Client: The target is a BON domain-containing protein from Planctomycetota, with this sequence: MEAVLAPPRRELIDEVHGALRRSPYVSGHEMTVEASEGVVRLSGAVRSFFHKQMAQELIRRVDGVQRIENCLQVQW

The starting design is a 69-residue minibinder: QAEFAKFLTPEDAKIMLRWAKKALRKLAGGEEEEEEEYEVEIEEEQAEGVRQEARKMKKILSNYLKKNA

What does the site look like?

Consultant: It centres on a target helix bearing hydrophobic Phe49, Phe50 and Met54 alongside polar Gln53 and Glu57. Target loops add Pro24, Tyr25, Ser48 and Trp76. The binder's first helix lies against Tyr25, its second helix and the following loop cover the target helix, and its third helix reaches Ser48, Phe49, Phe50 and Trp76. All structures and binding outcomes here are computed, not measured.

Client: What does D12I/W19I/Y38F do in the first trial?

Consultant: The predicted effect is positive, and this becomes the working design. In the binder's second helix, Ile12 gives up aspartate's hydrogen bond to target Ser23, keeps Met54 and adds Tyr25, both suitable neighbours for a hydrophobic side chain. Binder Ile19 loses tryptophan's contact and hydrogen bond with target Glu57 but reaches Phe49. In the binder's loop, Phe38 keeps target Glu57 and loses Arg60, while the backbone of binder Glu39 gains a hydrogen bond to target Gln53. A better hydrophobic fit may be responsible, though no single substitution can take the credit.

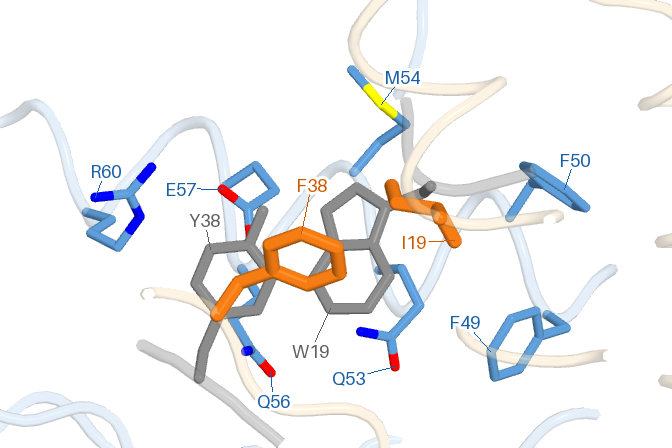
Binder W19I and Y38F near target Phe49, Phe50, Gln53 and Glu57, with old side chains gray, new ones orange and target residues blue. In every panel, a dashed line is a polar contact in that particular model; the discussion ignores those that don't recur across predictions.

Client: How about F7Y/E39K/E53R?

Consultant: Strongly negative in the prediction. In the working design, binder Phe7 rests against target Pro24 and Tyr25, and the backbone of binder Glu39 bonds to target Gln53 and Gln56. Binder Glu53, in the third helix, hydrogen-bonds to target Ser48 and the Phe49 backbone. The variant cannot be placed reliably, so its contacts are unknown. Arginine cannot accept hydrogen bonds as glutamate does, which is one possible cause.

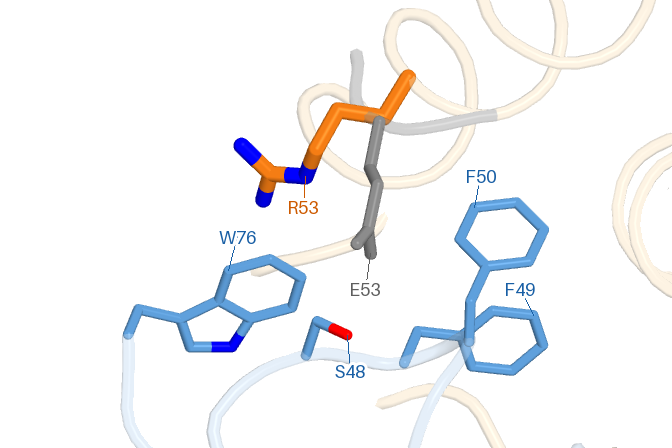
Binder E53R with target Ser48, Phe49, Phe50 and Trp76.

Client: And V50F/E53Q?

Consultant: The predicted effect is strongly negative here too. Binder Val50, in the third helix, normally fits against target Phe49 and Trp76. Phenylalanine might crowd them, while glutamine removes the charge from binder Glu53. With no trustworthy arrangement for this complex, both explanations remain guesses.

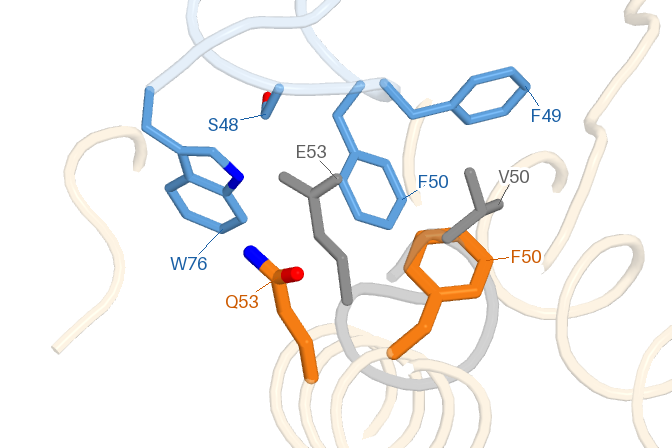
Binder V50F and E53Q with target Ser48, Phe49, Phe50 and Trp76.

Client: What does E53W do alone?

Consultant: It has a negative predicted effect. The binder's placement is again uncertain, but this trial isolates its Glu53. Despite the aromatic target residues nearby, a large ring is a poor replacement, which suggests that glutamate's hydrogen bonds matter more than added hydrophobic surface.

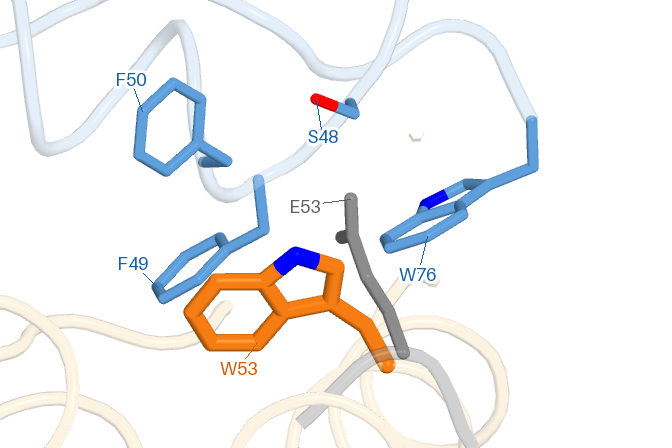
Binder E53W with target Ser48, Phe49, Phe50 and Trp76.

Client: What about F4W, in the first helix?

Consultant: The prediction is positive, so Trp4 joins the working design. Binder Phe4 touches target Tyr25, Phe50 and His51, whereas tryptophan settles on Phe50 alone. Binder Ile19, Ala20 and Glu53 stop nestling against that residue, but Glu53 gains a hydrogen bond to its backbone. Binder Met16 also reaches target Gln53, and binder Ile19 reaches target Glu57. The larger ring may help by shifting how the whole interface sits.

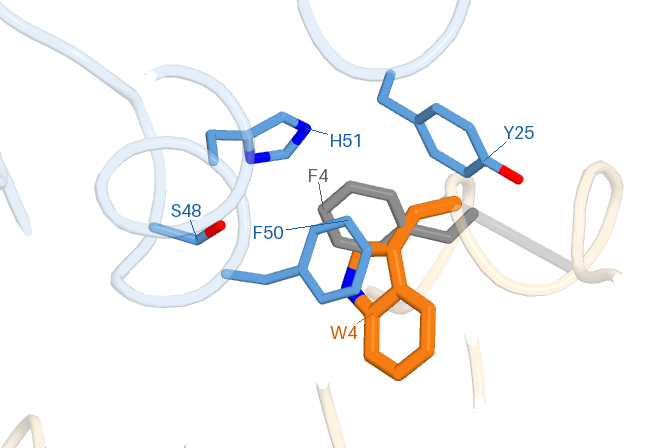
Binder F4W with target Tyr25, Ser48, Phe50 and His51.

Client: How does W4M/F7L/I15R fare?

Consultant: A large negative effect is predicted. Binder Met4 touches target Tyr25 instead of Phe50, while binder Leu7 retains phenylalanine's contacts. In the second helix, binder Arg15 adds a salt bridge to target Glu57, but binder Phe38 loses that residue, and binder Glu3 loses its salt bridge to target Arg47. The new charge pair apparently cannot make up for these losses and the removal of two aromatic side chains.

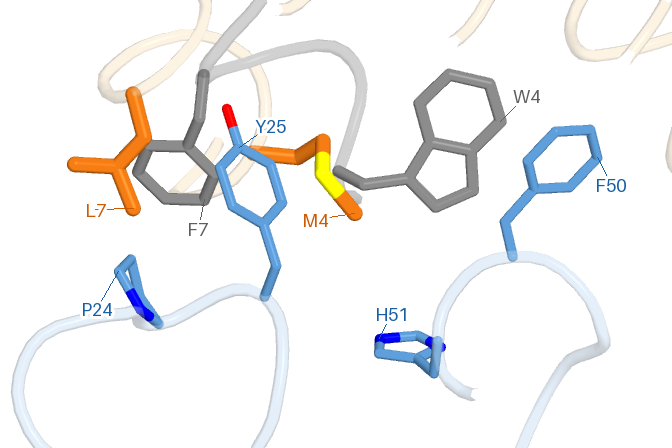
Binder W4M and F7L with target Pro24, Tyr25, Phe50 and His51.

Client: And W4F/F38Y, which restores two starting residues?

Consultant: That is predicted to be strongly negative. Binder Phe4 still meets target Phe50, and binder Tyr38 still meets target Glu57, although the salt bridge from binder Glu11 to target Arg61 disappears. The local contacts explain little. The earlier F4W trial suggests that losing tryptophan accounts for part of the drop.

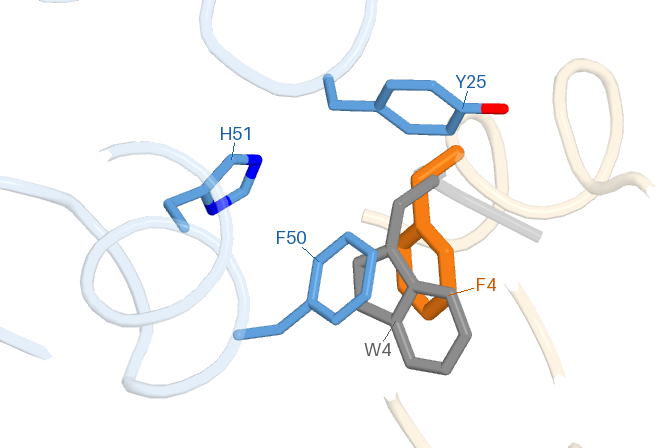
Binder W4F with target Tyr25, Phe50 and His51.

Client: What happens with M16V?

Consultant: The effect comes out negative in the prediction. From the second helix, binder Met16 spans target Phe50, Gln53 and Met54. Valine reaches only Phe50, and binder Ile19 also loses target Glu57. A short, branched side chain probably cannot fill the space that flexible methionine occupies.

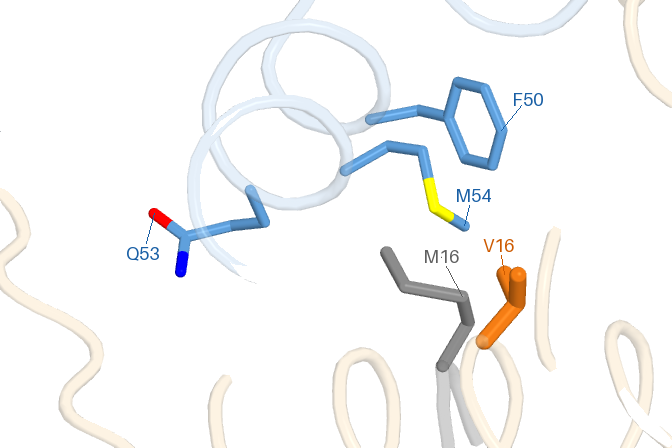
Binder M16V with target Phe50, Gln53 and Met54.

Client: What about F38P/E41T, in the loop?

Consultant: This pair has a positive predicted effect, and both substitutions enter the working design. Binder Pro38 only grazes target Glu57, where phenylalanine lies against it. Binder Thr41 makes a backbone hydrogen bond to target Lys52, which glutamate hardly reaches. Elsewhere, binder Glu53 exchanges its packing against target Trp76 for a hydrogen bond. Proline may stiffen the loop in a useful shape, but the two contributions cannot be separated.

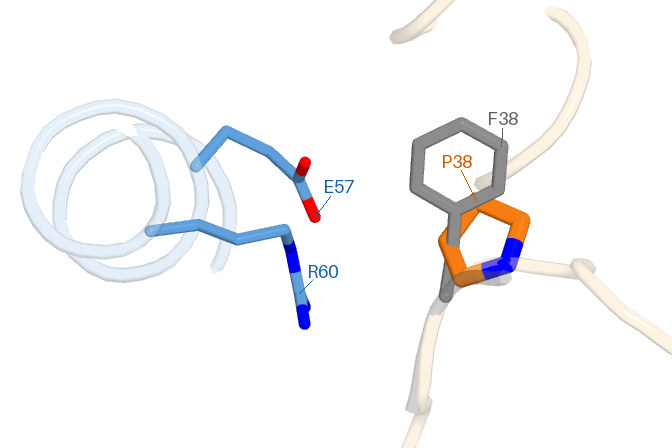
Binder F38P with target Glu57 and Arg60.

Client: What does Q46E/G49R do in the third helix?

Consultant: Its predicted effect is strongly negative. Binder Gln46 bonds to the backbone of target Val74 and leans on Trp76, whereas Glu46 holds no lasting contact. Binder Arg49 lies against Trp76, which glycine only brushes. Meanwhile, binder Glu39 loses its backbone bonds to target Gln53 and Gln56, and binder Val40 loses target Phe49. Glutamate lacks glutamine's hydrogen-bond donor, and the disturbance seems to spread into the loop.

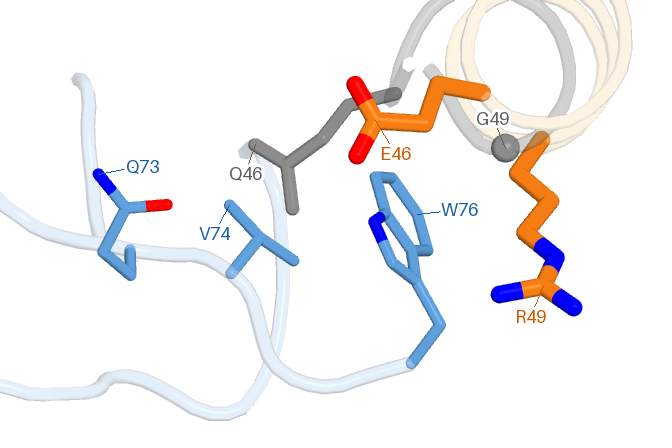
Binder Q46E and G49R with target Gln73, Val74 and Trp76.

Client: And K22A/G49R?

Consultant: Again, the prediction is strongly negative. Binder position 22, in the second helix, has no stable target contact with either side chain, and Arg49 meets target Trp76 as before. Binder Trp4 and Met16 gain target Tyr25, and binder Ile15 gains target Met54. However, binder Thr41 loses its bond to target Lys52, and binder Met16 and Glu53 lose packing against target Gln53 and Ser48, respectively. The interface appears to shift unfavorably, with neither substitution isolated.

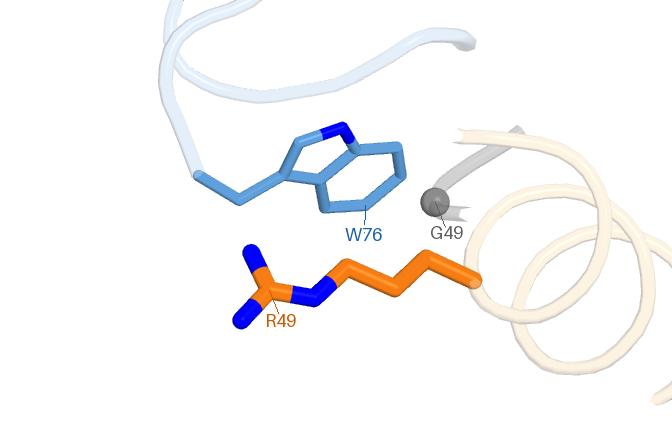
Binder G49R with target Trp76.

Client: How does M16T compare with the working design?

Consultant: The predicted effect is negative. Like valine, threonine keeps target Phe50 but loses Gln53 and Met54. A hydrophobic and a polar replacement now behave alike, pointing to short reach or branching as the likely problem.

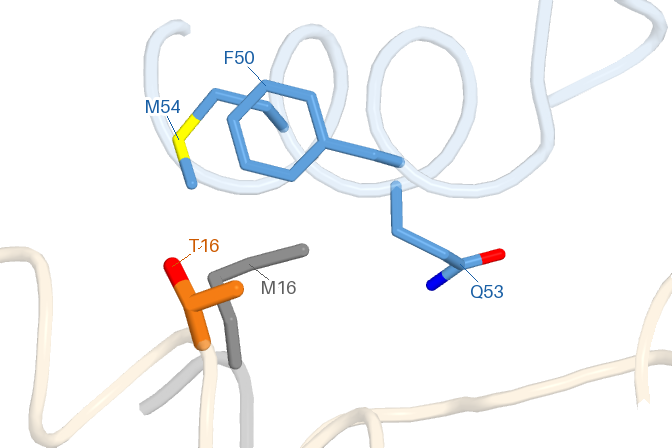
Binder M16T with target Phe50, Gln53 and Met54.

Client: What about I19M/E53F?

Consultant: The modelled effect is large and negative. Binder Ile19 normally touches target Phe49, Gln53 and Glu57, while binder Glu53 bonds to target Ser48, Trp76 and the backbones of Phe49 and Phe50. No dependable placement emerges for the variant. Phenylalanine's side chain can make none of those bonds, which fits the E53W result, though Met19 may contribute.

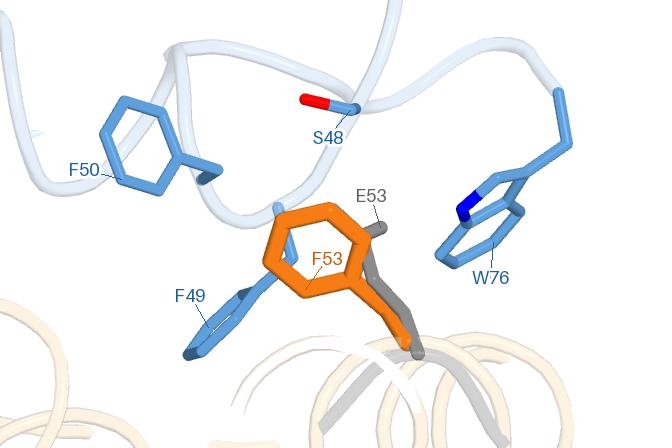
Binder E53F, laid onto the earlier design's pose, with target Ser48, Phe49, Phe50 and Trp76.

Client: What does G49R do by itself?

Consultant: Negative, according to the prediction. Arginine turns glycine's glancing contact with target Trp76 into a fuller one, and nothing is lost elsewhere, so the contacts do not explain the result. Touching more of the target does not guarantee better predicted binding.

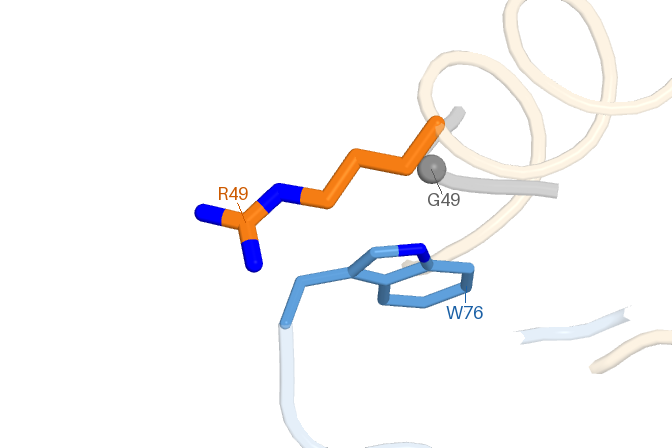
Binder G49R beside target Trp76.

Client: And E44P/Q46E/G49R?

Consultant: This trial has a negative predicted effect. Binder position 44, in the third helix, makes no persistent target contact before or after. Binder Glu46 loses glutamine's bond to target Val74 but bonds to Trp76, which binder Arg49 also touches. Binder Glu53 loses its own bond to Trp76. The penalty is smaller than for Q46E/G49R, so proline may soften it, perhaps by shaping the start of the helix.

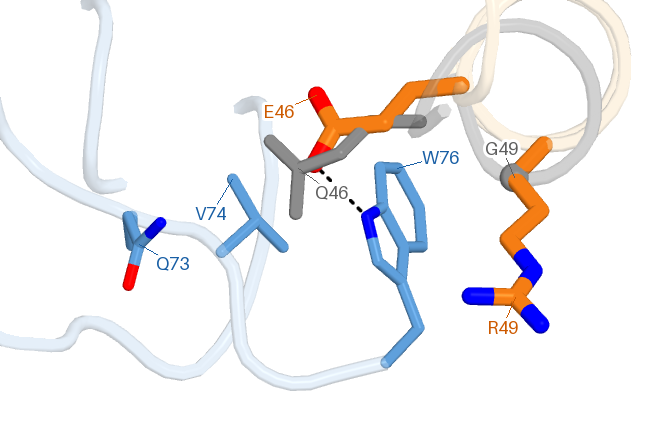
Binder Q46E and G49R beside target Gln73, Val74 and Trp76.

Client: What happens with A47G?

Consultant: The predicted effect is strongly negative. Neither alanine nor glycine at this third-helix position stays in touch with the target. Yet binder Glu39 loses its backbone bonds to target Gln53 and Gln56, and binder Val40 loses target Phe49. Glycine is flexible and a poor helix former, so it plausibly loosens the structure that positions the loop.

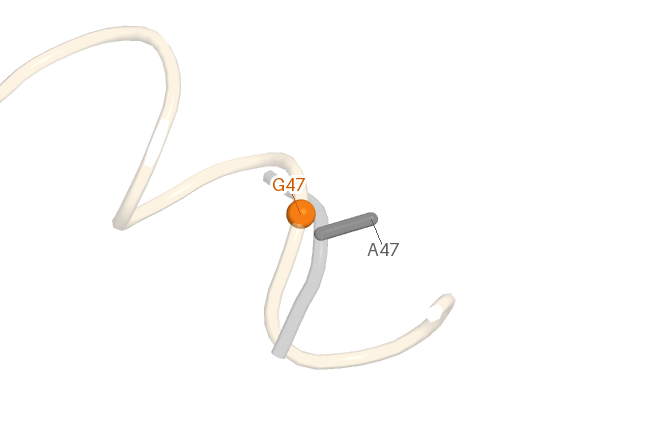
Binder A47G, with no target residue close enough to be drawn.

Client: Which design comes out best overall?

Consultant: The working design carrying F4W/D12I/W19I/Y38P/E41T, with position 38 reaching proline by way of phenylalanine. It is predicted to be far better than the start, and its interface is modelled with confidence.

Its sequence is: QAEWAKFLTPEIAKIMLRIAKKALRKLAGGEEEEEEEPEVTIEEEQAEGVRQEARKMKKILSNYLKKNA

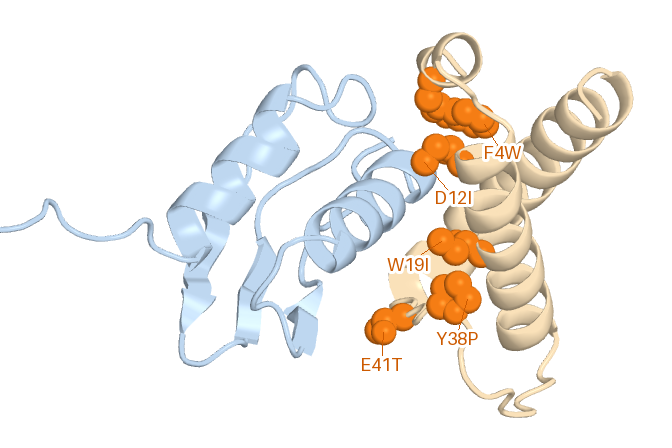
The whole final complex, with the target pale blue, the binder pale orange and side chains that differ from the start as orange spheres.

Client: So what does this target want from a binder?

Consultant: The predictions favor hydrophobic cover for target Tyr25, Phe49, Phe50 and Met54. On the binder, that means tryptophan at 4 and long, flexible methionine at 16, both supported by single substitutions. Binder Phe7, Ile12, Ile19, Val40, Val50 and Met57 complete the surface, though their separate contributions are untested.

They also favor well-placed polar groups. Binder Glu53 supplies a carboxylate to target Ser48, Trp76 and the Phe49 and Phe50 backbones, and binder Gln46 offers an amide to target Val74. The binder loop carrying Pro38 and Thr41 makes backbone bonds to target Lys52, Gln53 and Gln56, while binder Glu3 and Glu11 pair with target Arg47 and Arg61.

In the binder, the predictions argue against replacing Glu53, shortening Met16, putting arginine at 49, or putting glycine at 47, a position that seems to support the interface from behind.